How does a binder get a grip on a mostly oily surface with a charged residue set into it? That was the problem posed by this site on a clostridial thiosulfate sulfurtransferase. Its helices displayed phenylalanines, leucines and isoleucines, which favor burial, beside a glutamate, which needs water or hydrogen-bond partners. Nothing here was measured: every structure and outcome was a prediction.

The target sequence: MVADVNDVRAAIGKEDAAIVDSRMPERFKGLVEPIDFKKGHIPSAVNFSWKENLKENGELKDIEEIKERFSPLKGKKDIIIYCGSGIDATFNFFTLDELGIKARVYIGSFSDWITYEDNEVIVEVC

The starting binder, a nanobody: QVQLQESGGGLVQPGGSLRLSCAASGDFLLITKVGWYRQAPGHQRELVAVKTFLGLTTYTESVKGRFTISRDNARKMVYLQMNSLKPEDTAVYYCNAKVLTFSSRSMDEYYYWGQGTQVTVSS

Numbering runs sequentially along each chain, with no antibody scheme. In the binder's CDR1 loop, Leu29, Leu30 and Thr32 together covered target Ile87, Phe91 and Phe94. In CDR2, Thr52, Phe53 and Leu54 hydrogen-bonded to target Glu98, while CDR3 added packing through Leu100, Met107 and Glu109. At each step, a script mutated the best design so far.

The first step examined p.Leu54Phe/p.Leu56Met/p.Leu100Gln, and predicted binding was about unchanged. The larger Phe54 reached target Ile66 but gave up the backbone hydrogen bond to Glu98. Met56 let go of target Ile63, and Gln100 of target Thr90. The pose shifted, costing binder Thr52 its hydrogen bond while binder Lys51 gained a salt bridge to target Glu59. Gains and losses apparently cancelled, and the starting design stayed.

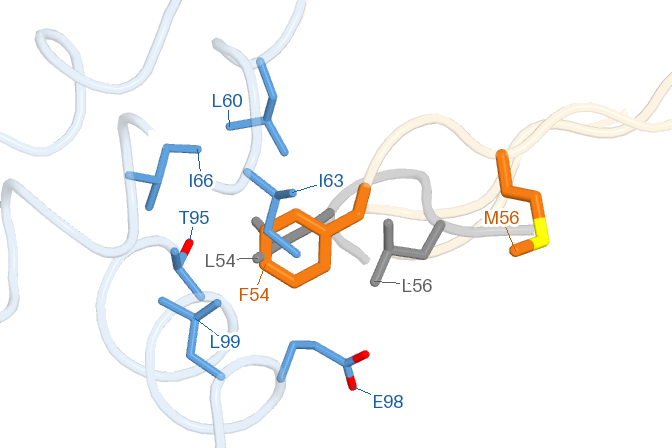
Mutations p.Leu54Phe/p.Leu56Met near target Ile63, Ile66 and Glu98, with old side chains gray, new ones orange and target residues blue. Dashes in these pictures mark polar contacts in a single prediction; some don't hold up in repeat predictions, and the text doesn't count them.

With p.Phe53Val/p.Leu56Lys/p.Arg105Glu, modelled engagement with the target faded sharply, and no reliable pose emerged. Binder Phe53 had lain against target Phe91 and Phe94, and binder Leu56 against target Ile63. Removing a ring or placing a charge beside a hydrophobic patch could each have hurt, though neither could be separated from the charge reversal at 105.

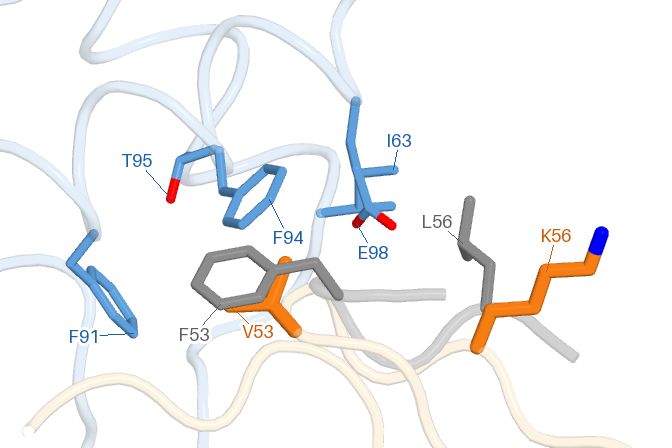
Mutations p.Phe53Val/p.Leu56Lys with target Ile63, Phe91 and Phe94.

The pair p.Leu29Phe/p.Leu54Val was worth a look because it impaired predicted binding. The binder could not be placed with confidence. Its Leu54 had nestled among target Leu60, Ile63, Thr95 and Leu99, which a shorter valine may have struggled to reach. Phenylalanine may also have fitted poorly where Leu29 had met target Ile87.

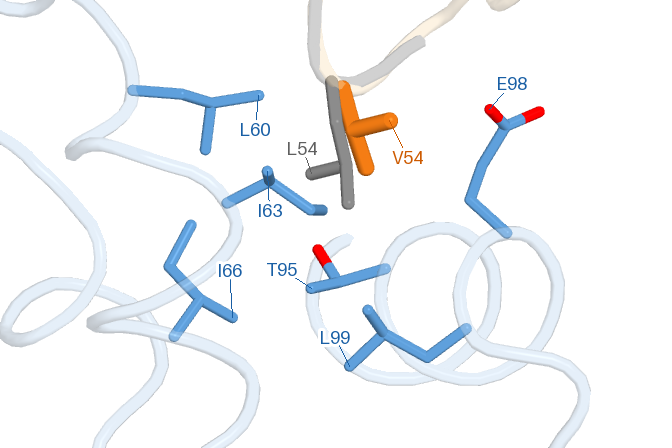
Mutation p.Leu54Val among target Leu60, Ile63, Thr95 and Leu99.

The verdict on p.Leu30Phe/p.Thr52Val/p.Phe53Ile was a computed affinity far below that of the starting design. No dependable pose was found. Valine resembles threonine in shape but lacks the hydroxyl that probably linked Thr52 to target Glu98. The other mutations reshaped side chains that had both rested on target Phe91 and Phe94, so the blame may have been shared.

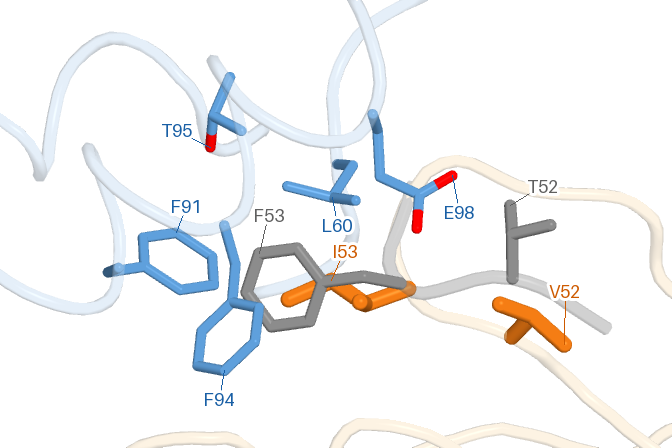
Mutations p.Thr52Val/p.Phe53Ile beside target Phe91, Phe94 and Glu98.

For p.Leu56Gln/p.Leu100Phe, predicted affinity was higher than for the best design so far. Gln56 still leaned on target Ile63, Phe100 kept leucine's contacts with target Thr90 and Phe94, and binder Leu30 picked up target Ile87. An aromatic ring may have offered the target's Phe94 a broader packing surface, although neither mutation was tested alone. Both were carried forward.

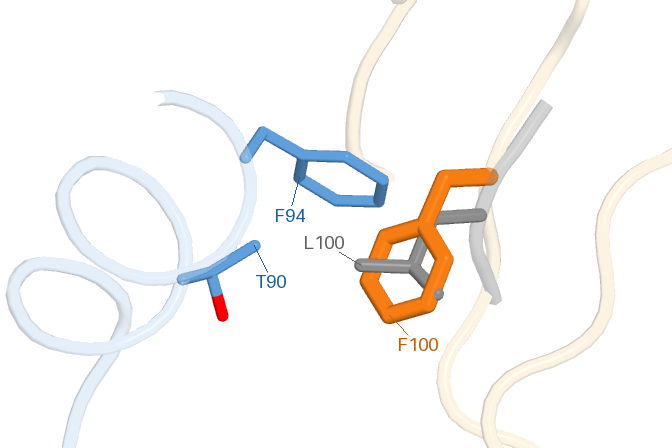
Mutation p.Leu100Phe with target Thr90 and Phe94.

Under p.Leu29Ile/p.Tyr110Asp, computed affinity moved upward. Leu29 had by then only grazed target Ile87, whereas isoleucine, which branches closer to the backbone, settled against it. That snugger fit was a plausible cause. Binder position 110 had no lasting target contact before or after, so the contacts could not explain any contribution from it. Both mutations were kept.

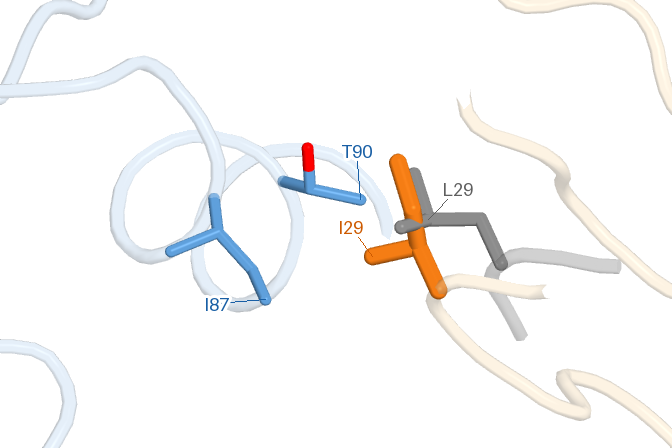
Mutation p.Leu29Ile next to target Ile87 and Thr90.

The next step examined p.Leu30Ile/p.Ser104Ala, which diminished predicted binding. Leu30 had spanned target Thr90, Phe91 and Phe94, but Ile30 held only Phe94, and neighboring binder Ile29 lost target Ile87. Binder position 104 brushed target Ile107 either way. The swap just accepted at 29 thus seemed a poor match one residue along.

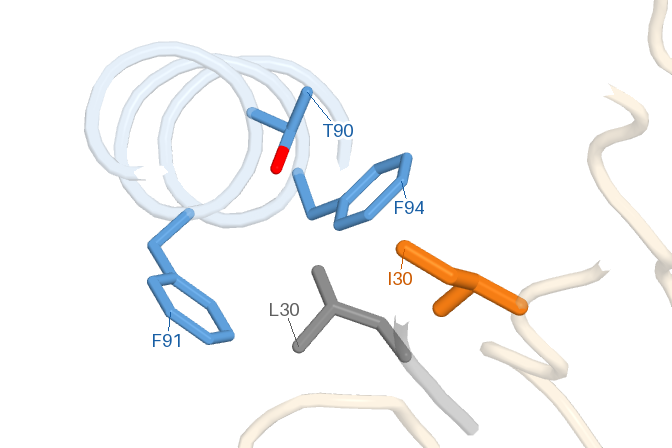
Mutation p.Leu30Ile facing target Thr90, Phe91 and Phe94.

The p.Phe53Trp/p.Leu54Asp variant's predicted engagement fell steeply, leaving no trustworthy pose. Aspartate put a negative charge where Leu54 had sat among hydrophobic target residues and beside the target's Glu98, probably incurring both desolvation and repulsion. Whether the bulkier tryptophan could have fitted on its own remained unknown.

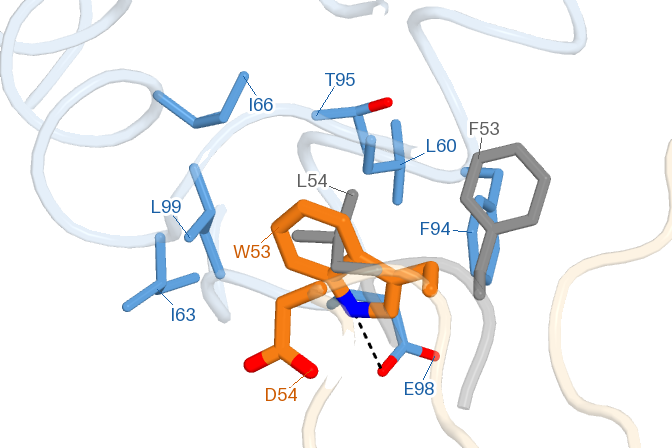
Mutations p.Phe53Trp/p.Leu54Asp near target Ile63, Phe94, Glu98 and Leu99.

The combination p.Phe100Asp/p.Ser104Asn deserved attention because it weakened modelled binding. Asp100 still touched target Phe94 but no longer Thr90, and binder Leu30 slipped off target Phe94. Asn104 lost serine's faint contact with target Ile107. A small carboxylate was presumably a poor substitute for a ring on this nonpolar surface.

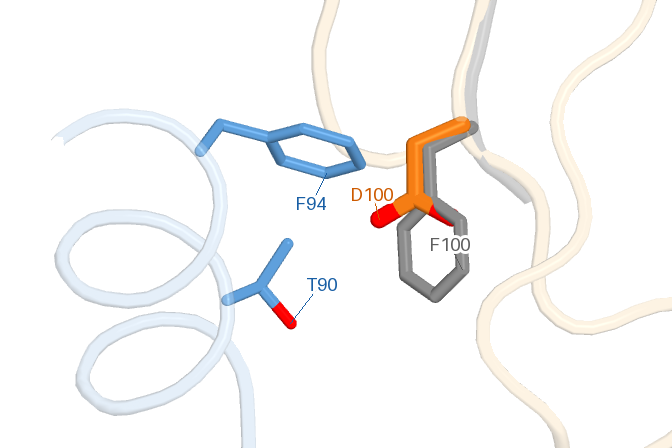
Mutation p.Phe100Asp beside target Thr90 and Phe94.

As for p.Ser104Phe/p.Arg105Phe, expected affinity was reduced against the best design so far. The old side chains had only skimmed the target, around Val2 and Ile107, and neither phenylalanine found a steady partner. Such small contact changes did not really explain the decline, but the added hydrophobic bulk bought no packing.

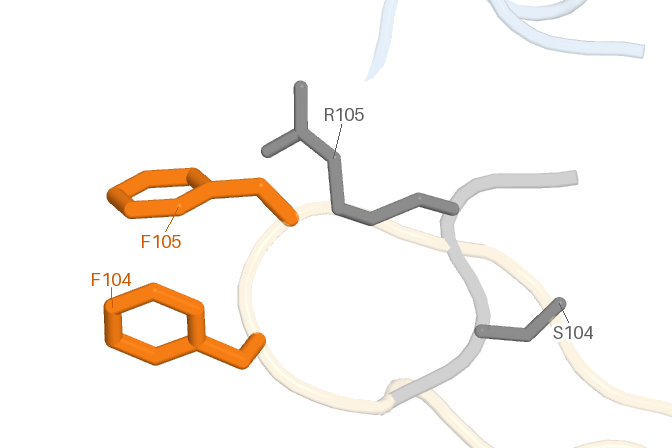
Mutations p.Ser104Phe/p.Arg105Phe, with the old binder laid onto the new pose and no target residue close enough to draw.

Variant p.Ile29Gln/p.Phe53Ile had far lower predicted affinity than the best design so far, and its placement was uncertain. Glutamine brought a polar amide to the spot facing target Ile87, while isoleucine removed the ring that had met target Phe91, Phe94 and Thr95. Once again, a branched aliphatic residue at binder position 53 accompanied a large loss.

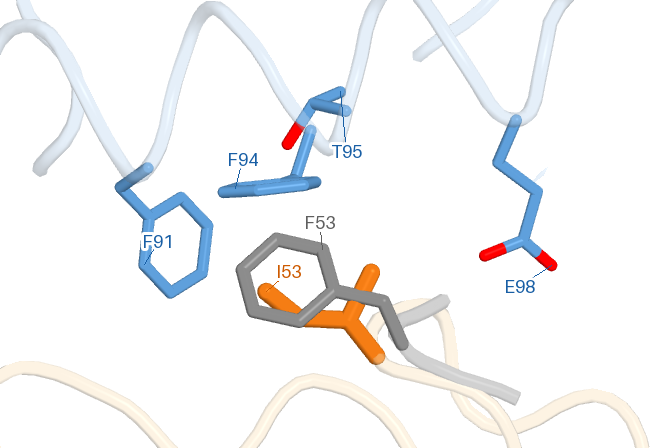
Mutation p.Phe53Ile with target Phe91, Phe94, Thr95 and Glu98.

Under p.Leu30Pro/p.Arg105Ile, modelled affinity moved downward. Pro30 retained target Phe94 but lost Thr90 and Phe91, and binder Ile29, Phe53 and Phe100 each shed some packing. Ile105 remained at the fringe, near target Val2. Proline's short reach and constrained backbone may have loosened the fit beyond its own position.

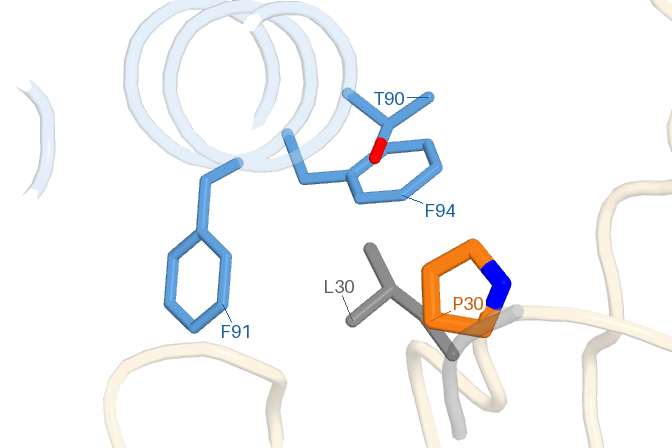
Mutation p.Leu30Pro near target Thr90, Phe91 and Phe94.

Next to be examined was p.Thr52Ile/p.Ser106Ala, and predicted binding was greatly diminished, with no convincing pose. Ser106 had scarcely met target Val2, whereas Thr52 had hydrogen-bonded to target Glu98. The likelier cause was therefore isoleucine, which, like valine earlier, had no hydroxyl to offer the carboxylate.

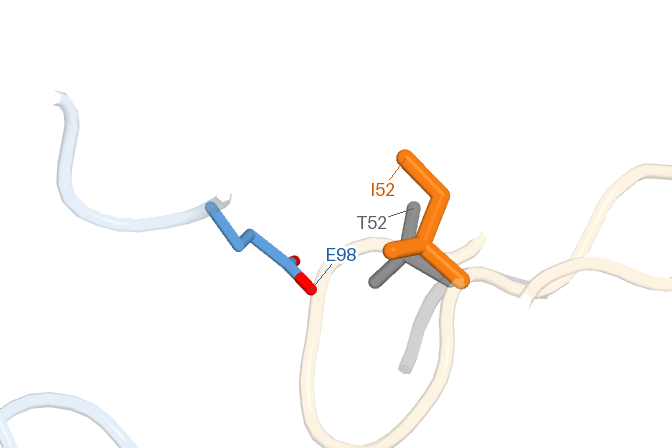
Mutation p.Thr52Ile beside target Glu98, with the variant laid onto the earlier design's pose.

The p.Phe53Tyr/p.Phe100Tyr/p.Tyr111Asp variant's engagement was predicted to intensify. Tyr53 kept target Phe94, Thr95 and the backbone hydrogen bond to Glu98, though it lost Phe91. Tyr100 stayed on target Thr90 and Phe94, binder Leu30 lost target Thr90, and position 111 still had no steady partner. Tyrosine preserved the aromatic rings while adding polar tips, but no new contact accounted for the gain. All three mutations were carried forward.

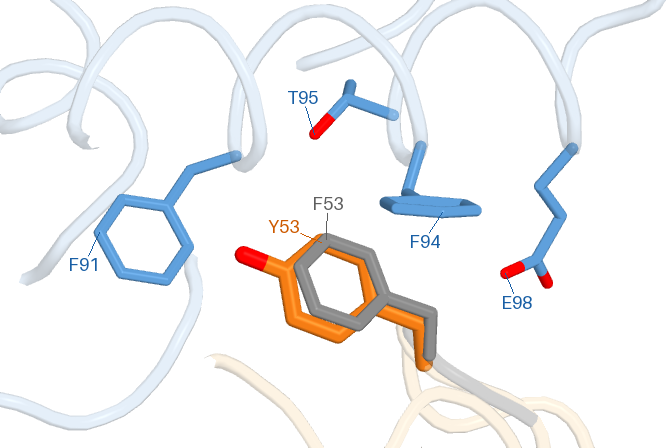
Mutation p.Phe53Tyr alongside target Phe91, Phe94, Thr95 and Glu98.

The pair p.Thr32Ile/p.Tyr53Asp merited a look because it severely impaired computed binding. No pose could be assigned confidently. Both original residues had pressed against target Phe94. Aspartate removed a ring and probably brought like charges together near target Glu98, which left the effect of the larger Ile32 unresolved.

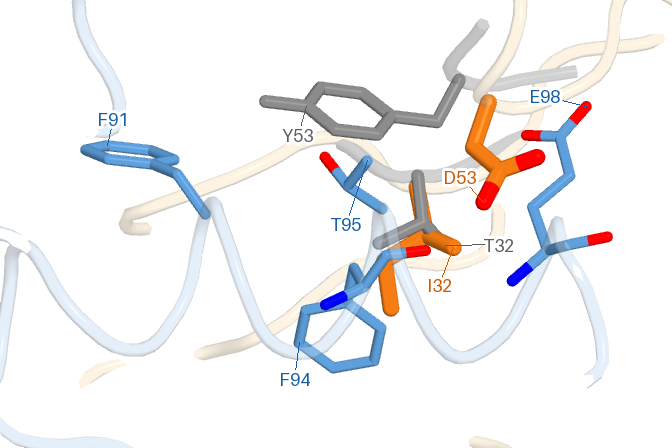
Mutations p.Thr32Ile/p.Tyr53Asp near target Phe94 and Glu98, with the variant laid onto the earlier design's pose.

The result for p.Leu54Met/p.Met107Val was a large drop in predicted affinity, without a credible pose. Binder Met107 had stretched across target Met1, Thr90, Phe93, Phe94 and Val105, a spread that valine was probably too short to cover. At binder position 54, flexible methionine may also have fitted less neatly than leucine against target Ile63 and Leu99.

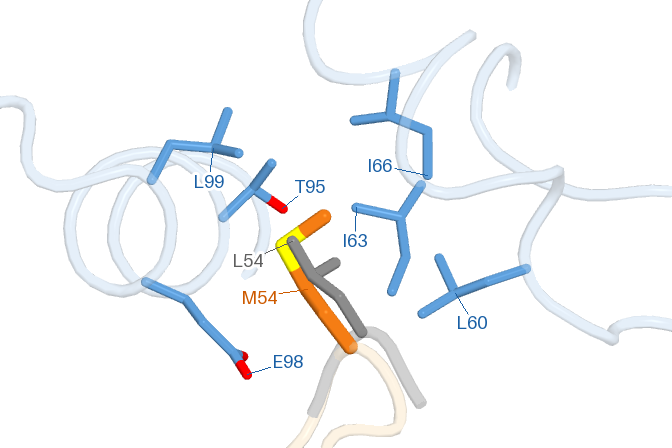
Mutation p.Leu54Met among target Ile63, Thr95, Glu98 and Leu99.

For p.Leu54Phe/p.Ser103Asn/p.Arg105Ile, computed affinity was far lower than for the best design so far, and the binding geometry was unresolved. Ser103 and Arg105 had made only glancing contacts, which cast suspicion on Phe54. That ring had been tolerated in the first step, but with different neighbors and a shifted pose. Perhaps this design could not make the same adjustment around target Glu98.

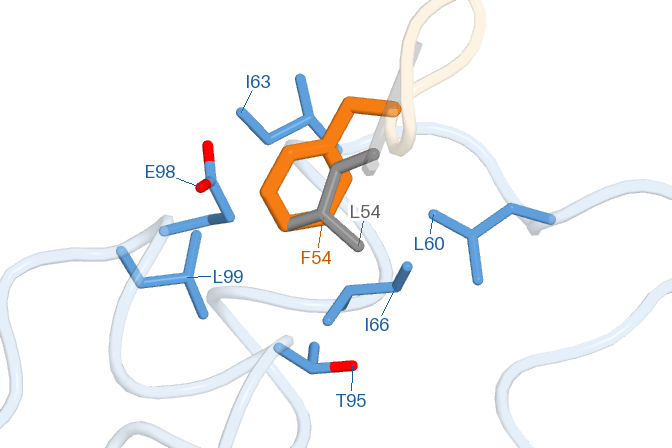
Mutation p.Leu54Phe with target Ile63, Ile66, Glu98 and Leu99.

Under p.Leu30Met/p.Thr52Ser, predicted affinity declined. Met30 added target Thr90 to its partners, and binder Leu54 regained target Leu60. Ser52 preserved the hydrogen bond to target Glu98 but no longer packed against it. Threonine's methyl group may have mattered, or methionine's flexibility may have cost more than its extra reach earned.

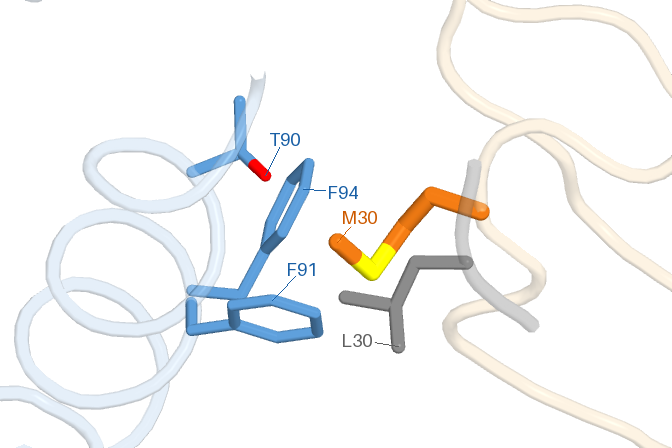
Mutation p.Leu30Met facing target Thr90, Phe91 and Phe94.

The best design overall therefore carried p.Leu29Ile/p.Phe53Tyr/p.Leu56Gln/p.Leu100Tyr/p.Tyr110Asp/p.Tyr111Asp. Its predicted binding was far better than that of the start, with moderate confidence in the modelled interface.

Its sequence: QVQLQESGGGLVQPGGSLRLSCAASGDFILITKVGWYRQAPGHQRELVAVKTYLGQTTYTESVKGRFTISRDNARKMVYLQMNSLKPEDTAVYYCNAKVYTFSSRSMDEDDYWGQGTQVTVSS

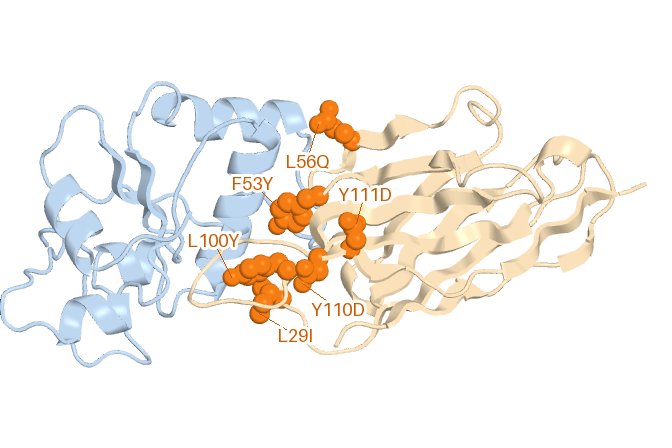
The whole final complex, with the target pale blue, the binder pale orange and side chains that differ from the start as orange spheres.

The predictions favored a binder that surrounded target Phe94 with close packing while supplying hydrogen bonds to target Glu98. For the packing, that meant aromatic rings at binder positions 53 and 100, both tyrosine in the best design, supported by Leu30, Thr32, Glu109 and the long Met107, with Ile29 covering target Ile87. For the glutamate, it meant a threonine at binder position 52 and the backbone of 53 and 54, with leucine at 54 filling the adjacent hydrophobic patch. Polar residues were accommodated at binder position 56, and acidic ones outside the contact surface at 110 and 111.

Because mutations always came in groups, these preferences remained inferences. Within that limit, the predictions argued against aspartate at binder positions 53, 54 or 100, against losing the ring at 53 or the hydroxyl at 52, and against shortening or reshaping the side chains at 30, 54 and 107. Nor did they reward added bulk at 104 and 105, where the loop hardly met the target.